Student: How does a binder grip a site where exposed isoleucines and leucines lie among charged side chains and open backbone groups? That is the problem posed by this putative pre-16S rRNA nuclease from Saprospiraceae.

The target sequence is: MGRIMGIDFGLKRTGISVTDPEQIIVKGLDTQETSGVLNFIVTYGVQEKLDEIVVGYPFVEGAWGDRRFKEKLDKFVADLKKAFPLIPITLHDERNTSVNAREIMSRSGLKKSQREDKGLLDRTSAILILQEYLGHI

The starting design, a 74-residue minibinder, is: HKLSKKEQKELYKMYAKFVYKIRKMKKEGASDKERLKVHTKFFREILDKFGEDAFESPFGDELYVFYAKFKASQ

The two are predicted to dock like this:
């Protein structure tokens, strides 16, 4: 089997998670700058077989900033489909996932050094997206 | 202390069993409350057997997300 990838798209930084080839374990990858994230994903897909890419998608009408975000997100999804024409690109409703990541971190009881790992927050969101999609939570 | 390779294998088996169960329950329409009981039991078993060292394992991020979500639901 190939891996499933989860994506928490952002205007500046994008969170990424992947499964193992058995699609059991969800692991966060290092957060990527959004400007280079498509190239990172394509390179990853050359090195590791991908069966599916799941993109967190805020299925709501947003405030004024959401138009630019939506345009960039929709373009990103279109670019993914062009790069990976043979695998599903699935949009997952992230309305509850992104809101919970900061709260989860603050309530976790992690050691001070772990809470100061700013990449952990970004990885947490991407992990939650994939966990929800896969039915782990 | 970090888990040994033997302990990591055991943790993986317990995690895989848990994942299989919770996925099946969700697919069959089990309620959030029913799934929370399974989460709670799994988390208790992990802490009883490995303590917080489980979070230092290769899949500690995922266990941590489960733990944090469990605590938030209290």

Tutor: It has to cover greasy surface while giving buried polar groups partners. Here the binder's helix 1 meets the target's Ile24 and Ile25 loop and its tail around His136, while helix 4 lies against the target helices bearing Ile104 and Ile127. All structures and binding effects we discuss are computed estimates, untested by experiment. Each variant is built on the best design so far, the incumbent, and compared with it.

Student: Gain, loss or no change from Tyr12 to Asp?

Tutor: A predicted loss. This helix 1 tyrosine rests on target Ile25, and with aspartate the binder cannot be placed reliably. Plausibly it hurts to trade a ring for a negative charge near the target's acidic Asp20 and Glu22.

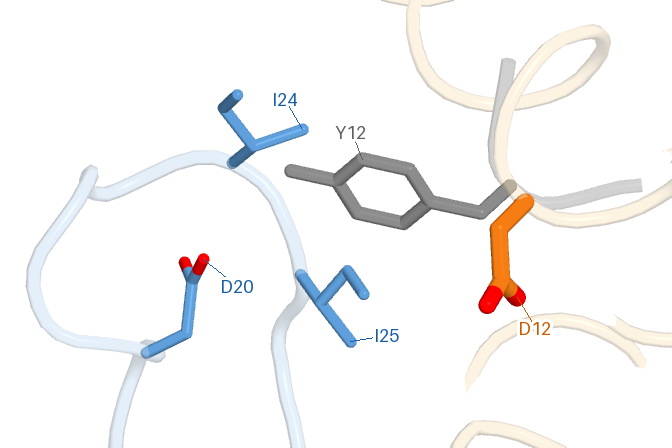
Tyr12 to Asp, with the old side chain gray, the new one orange, and target Asp20, Ile24 and Ile25 blue. The close-ups each come from a single predicted structure, whose polar contacts are dashed; the discussion ignores those that don't recur across predictions.

Student: How does a variant combining Glu62 to Tyr, Phe66 to Ser and Ala68 to Phe fare?

Tutor: About equally, by prediction. On helix 4, Tyr62 lies against target Ile25, Val26 and Lys27 but gives up glutamate's hydrogen bonds. Ser66 only grazes target Gln131 and Ile137, while Phe68 adds contact with target Arg107. Gains and losses may cancel.

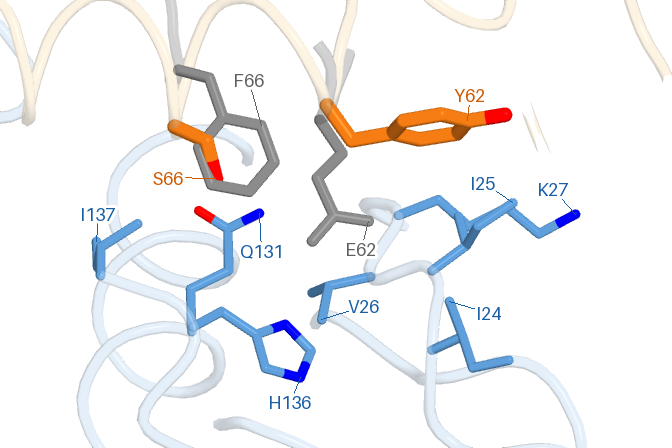
Glu62 to Tyr and Phe66 to Ser, with target Val26, Gln131 and Ile137.

Student: Is the Glu62 to Ser variant predicted to be the better binder?

Tutor: Yes, predicted better, and it becomes the incumbent. Serine keeps the hydrogen bond to the target's Val26 backbone, drops the one to His136, and bonds to Gln131 through its own backbone. Elsewhere, binder Tyr12 gains contacts with target Asp20 and Ile24. A small polar group may satisfy the target's strand without the cost of burying a charge.

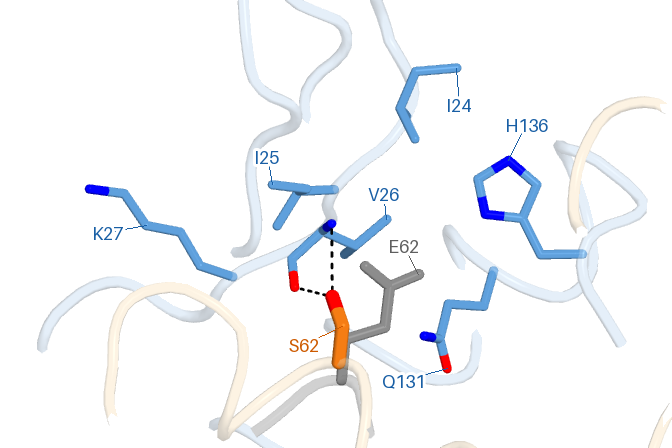
Glu62 to Ser, with target Val26, Gln131 and His136.

Student: Gain, loss or no change from Phe59 to Tyr, Ala68 to Val and Lys71 to Thr?

Tutor: A computed loss. Loop residue 59 still meets target Ile25, and Val68 still meets target Ile104 and Ser108. Thr71 loses a faint touch on target Arg107, and binder Ser62 loses its bond to target Gln131. No single mutation can be blamed.

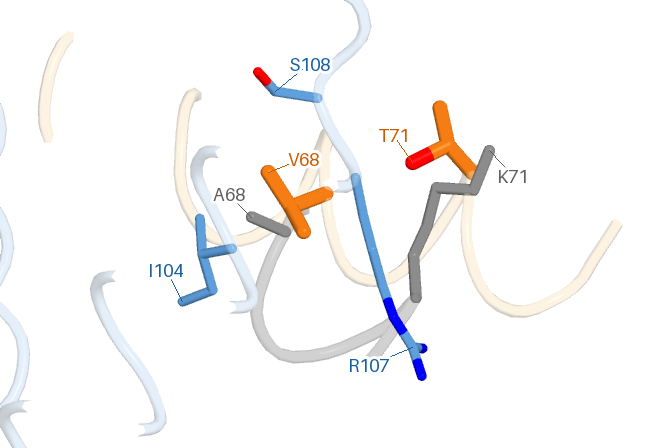
Ala68 to Val and Lys71 to Thr, with target Ile104, Arg107 and Ser108.

Student: How does Val19 to Leu compare with the incumbent?

Tutor: It is predicted to fare worse. On helix 1, valine touches target His136, and leucine also reaches Ile24 and Ile25. However, binder Tyr12 and Tyr15 both lose target Ile24, suggesting that the larger side chain displaces its neighbours.

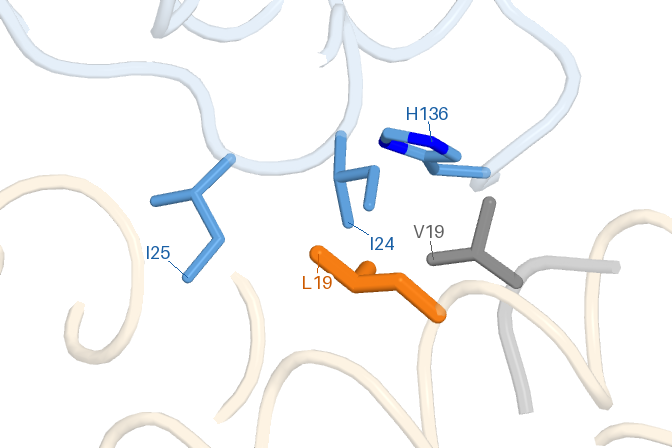
Val19 to Leu, with target Ile24, Ile25 and His136.

Student: Is His39 to Arg predicted to bind better?

Tutor: No, predicted comparable. Either helix 2 residue leans on target Ile137. Nearby contacts shuffle, with binder Arg23 bonding to the target backbone at Gln23 instead of Leu134, for no evident net benefit.

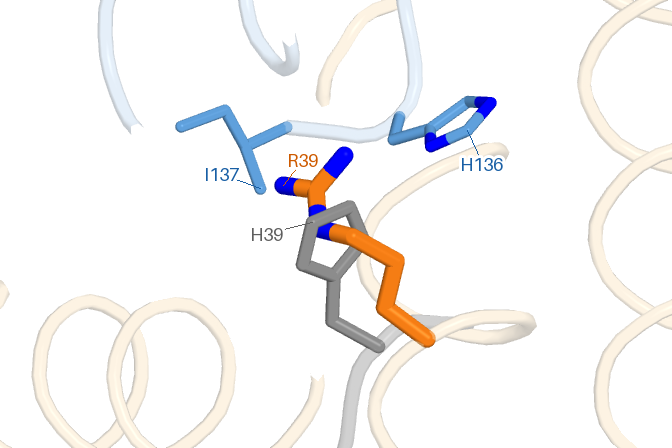
His39 to Arg, with target His136 and Ile137.

Student: Gain, loss or no change from Tyr12 to Arg?

Tutor: No change is predicted. Tyrosine hydrogen-bonds to target Asp20 and lies against Glu22, Ile24 and Ile25. Arginine instead forms salt bridges with both acids. Charge pairing seems to compensate for lost packing, which also fits aspartate's poor showing here.

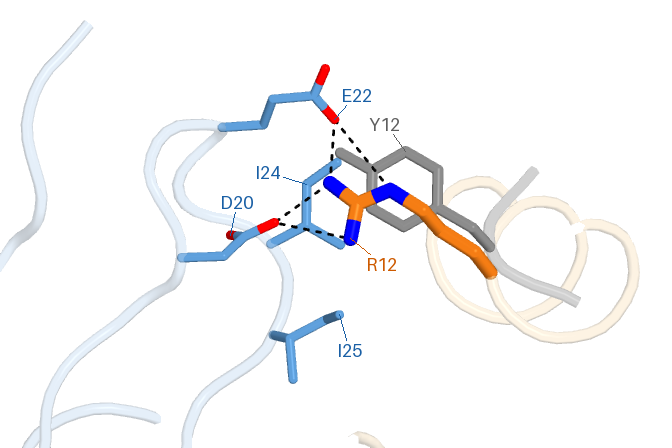
Tyr12 to Arg, with target Asp20, Glu22, Ile24 and Ile25.

Student: Could you describe briefly how Lys69 to Tyr fares?

Tutor: About equally in the model. The helix 4 lysine forms a salt bridge with target Glu132 and touches Ile137, whereas tyrosine merely brushes Ile104. Binder Phe66 gains contact with target Gln131, perhaps offsetting those losses.

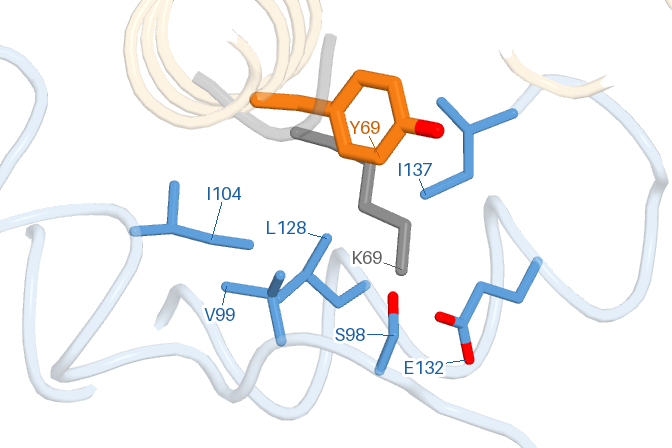
Lys69 to Tyr, with target Ile104, Glu132 and Ile137.

Student: Is the Val65 to Ile variant expected to bind better?

Tutor: No, predicted comparable. From helix 4, valine sits on target Thr124 and Ile127, while isoleucine meets Ile104, Ile127, Leu128 and Gln131. Binder Phe66 loses target His136, though. This largely nonpolar patch appears to accept either branched side chain.

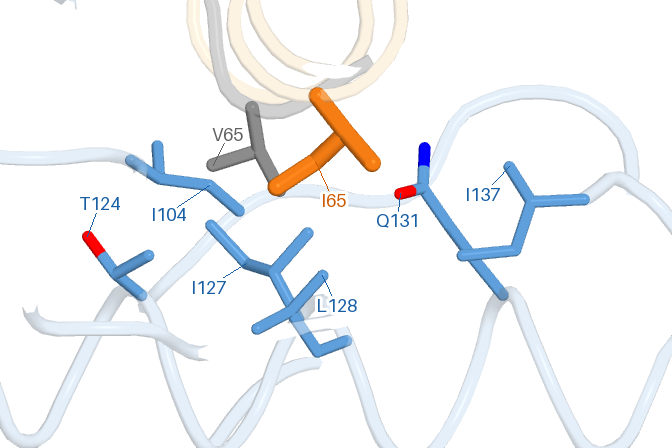
Val65 to Ile, with target Ile104, Thr124, Ile127, Leu128 and Gln131.

Student: Gain, loss or no change from Ala68 to Leu?

Tutor: No predicted change. Leucine keeps target Ser108 and exchanges Ile104 for Leu110, while binder Ser62 and Phe66 lose contacts. The extra bulk seems to relocate packing without improving it.

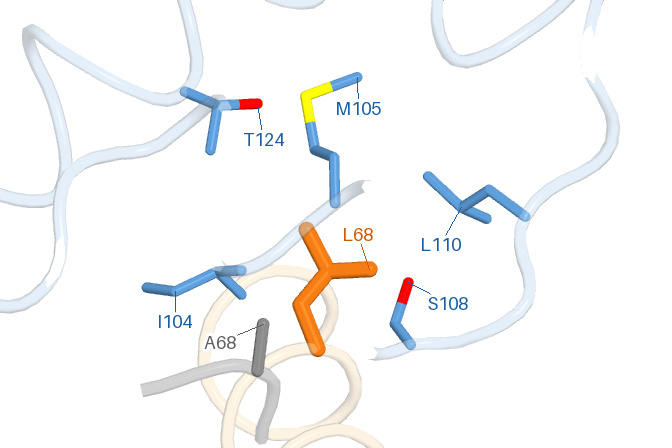
Ala68 to Leu, with target Ile104, Ser108 and Leu110.

Student: How does Ala68 to Phe fare on its own?

Tutor: It is predicted to fare about equally. The ring keeps target Ile104 but loses Ser108, and binder Phe66 again leaves target His136. There is apparently room here, but little reward for filling it.

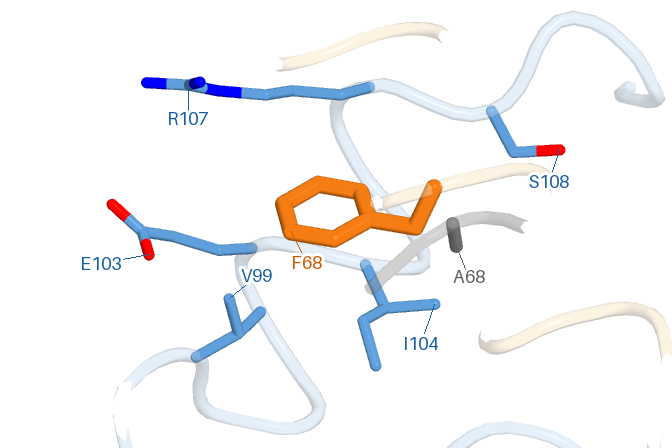
Ala68 to Phe, with target Ile104, Arg107 and Ser108.

Student: Is a variant with Tyr12 to Phe, Tyr20 to Arg and Lys26 to Glu predicted to bind better?

Tutor: No, predicted worse, and its placement is too uncertain to describe new contacts. All three sit on helix 1. Phe12 lacks the hydroxyl that could bond to target Asp20, while binder Tyr20 has no steady contact to lose. Lys26 bonds to the backbone of target Ile137, where an acid might be unwelcome. Their separate effects are unknown.

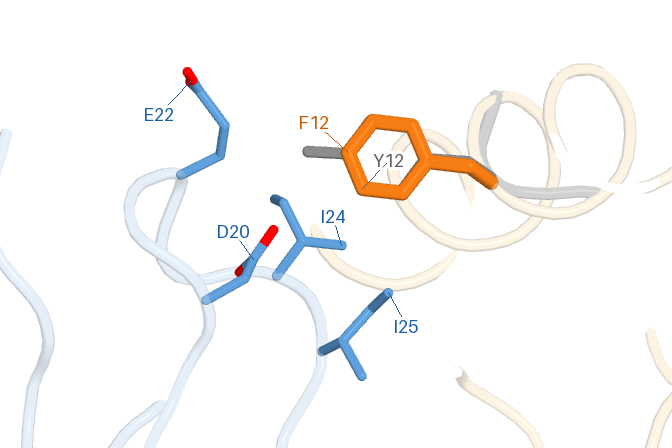
Tyr12 to Phe, laid onto the earlier design's pose, with target Asp20, Glu22, Ile24 and Ile25.

Student: Gain, loss or no change from Arg35 to His, Ala68 to Ile and Ala72 to Glu?

Tutor: A modelled loss. On helix 2, His35 gives up a glancing contact with target Ile137. On helix 4, Ile68 keeps alanine's partners, and Glu72 turns simple contact with target Arg107 into a salt bridge. Binder Phe66 loses target His136, but that also happens in neutral variants, so the contacts leave this result unexplained.

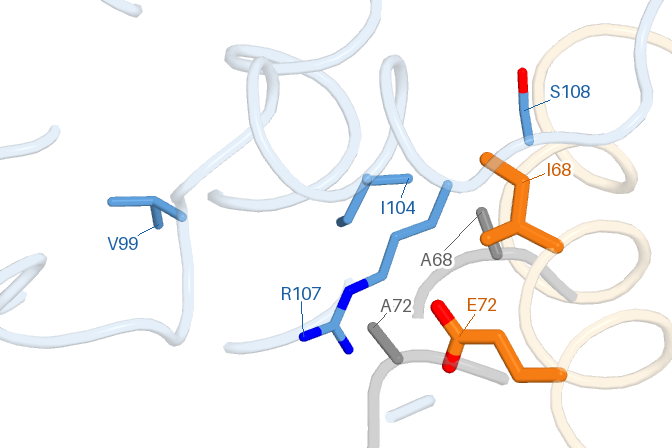
Ala68 to Ile and Ala72 to Glu, with target Ile104, Arg107 and Ser108.

Student: How does Arg23 to Lys compare with the incumbent?

Tutor: It fares about equally, by prediction. The helix 1 arginine bonds to the target's Leu134 backbone and touches Gly135. Lysine forgoes that bond and rests on Gly135 and His136, so the bond looks dispensable.

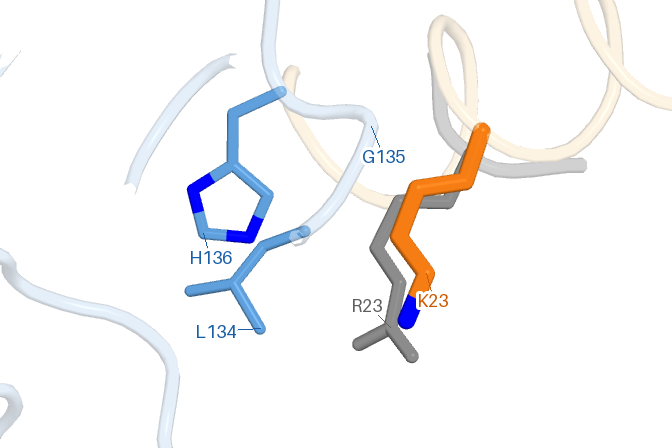
Arg23 to Lys, with target Leu134, Gly135 and His136.

Student: Is a variant with Asp61 to Glu, Phe66 to Met and Lys69 to Tyr predicted to be the better binder?

Tutor: Yes, predicted far better, and these helix 4 mutations join Ser62 in the new incumbent. Glu61 keeps aspartate's contacts with target Ile127 and the Gly28 backbone, leaves Lys27, and adds a salt bridge to Arg123. Met66 retains target His136 and Ile137 and adds Gln131. Tyr69 surrenders the salt bridge to target Glu132 but covers Ile104 and Leu128 as well as Ile137.

Longer reach at 61 may help, and flexible methionine may let the tyrosine settle onto hydrophobic surface. Since Tyr69 alone is neutral and the others are not isolated, the credit belongs to the combination.

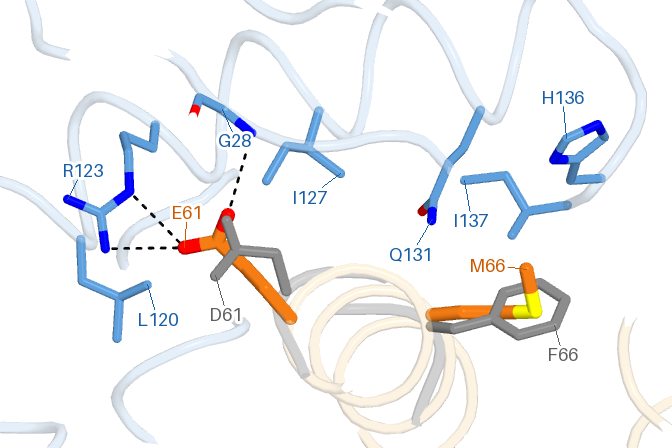
Asp61 to Glu and Phe66 to Met, with target Gly28, Arg123, Gln131, His136 and Ile137.

Student: Gain, loss or no change from Arg23 to Lys on this incumbent?

Tutor: Again, no predicted change. Arginine lies against target Gly135 and His136, and lysine keeps only His136. Either long side chain seems adequate beside the target's tail.

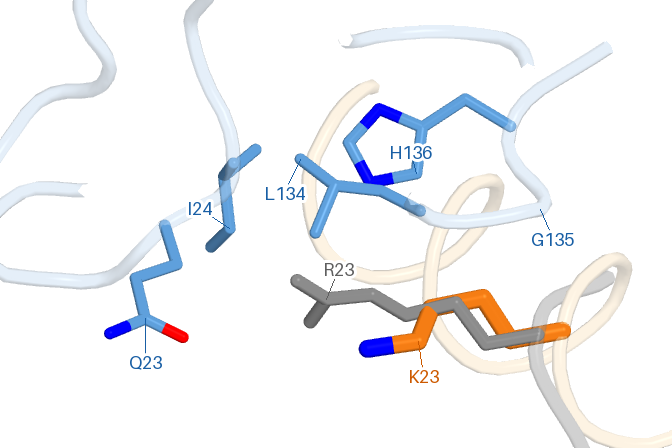
Arg23 to Lys, with target Ile24, Gly135 and His136.

Student: How does a variant with Tyr15 to Met, Arg23 to Gln and Tyr69 to Arg fare?

Tutor: About equally in the predictions. On helix 1, Met15 keeps target Ile25 but loses Ile24, and the new glutamine shifts to target Leu134, bonding to its backbone. Arg69 retains target Ile104 and Ile137 but not Leu128, so its long carbon chain may partly stand in for the ring.

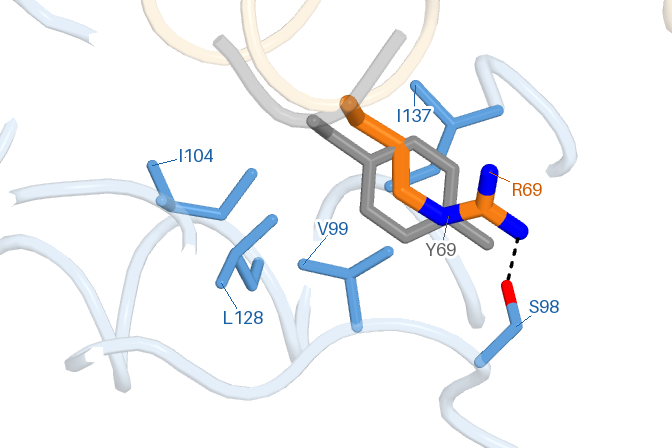
Tyr69 to Arg, with target Ile104, Leu128 and Ile137.

Student: Is the Ile22 to Gln variant predicted to bind better?

Tutor: No, predicted worse. Both residues reach target His136 from helix 1. Binder Arg35 gains bonds to the tail's backbone, but binder Val19 loses target Ile24, and binder Lys26 loses its bond to target Ile137. The histidine may prefer a nonpolar neighbour here.

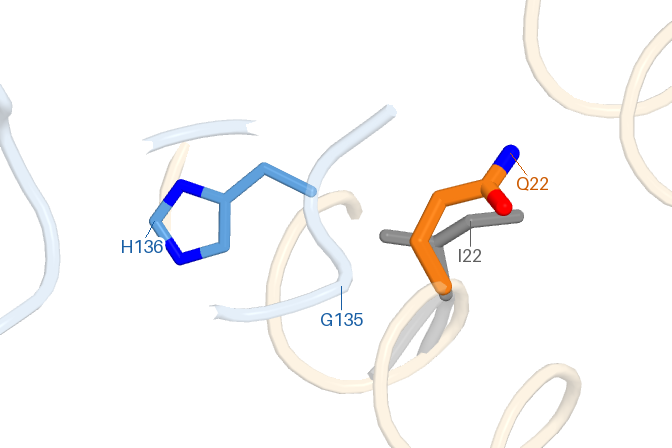
Ile22 to Gln, with target Gly135 and His136.

Student: Which design comes out best overall?

Tutor: The one carrying Asp61 to Glu, Glu62 to Ser, Phe66 to Met and Lys69 to Tyr. It is predicted to bind far better than the start, with a confidently modelled interface.

Its sequence is: HKLSKKEQKELYKMYAKFVYKIRKMKKEGASDKERLKVHTKFFREILDKFGEDAFESPFGESLYVMYAYFKASQ

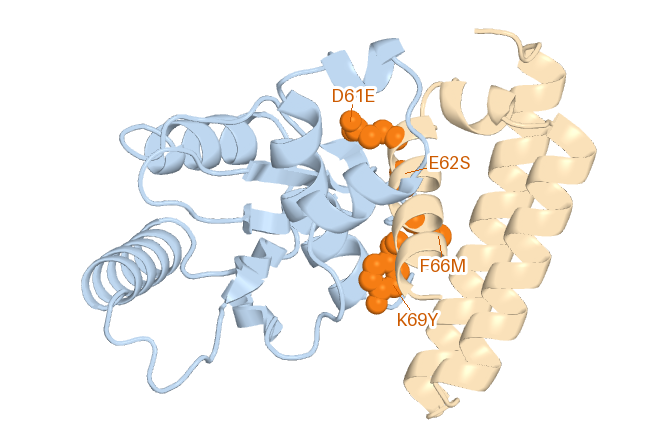
The final complex, with the target pale blue, the binder pale orange, and side chains that differ from the start as orange spheres.

Student: So what does this target want from a binder?

Tutor: On helix 4, the predictions favor polar anchors followed by hydrophobic cover. Glu61 pairs with target Arg123 and the Gly28 backbone, and small Ser62 bonds to target Val26 and Gln131. Valine or isoleucine at 65 covers target Ile127, while Met66 and Tyr69, favored together with Glu61, span target Ile104, Leu128, His136 and Ile137.

On helix 1, they favor tyrosine or arginine at 12 beside the target's acidic loop, with compact Val19 and nonpolar Ile22 against target His136. Binder Lys26 holds the tail's backbone, and position 23 is more forgiving.

They argue against aspartate at 12, leucine at 19 and glutamine at 22, and show no reward for bulk at 68. Judge any new contact together with what its neighbours lose, because extra packing or a fresh salt bridge can still accompany weaker predicted binding.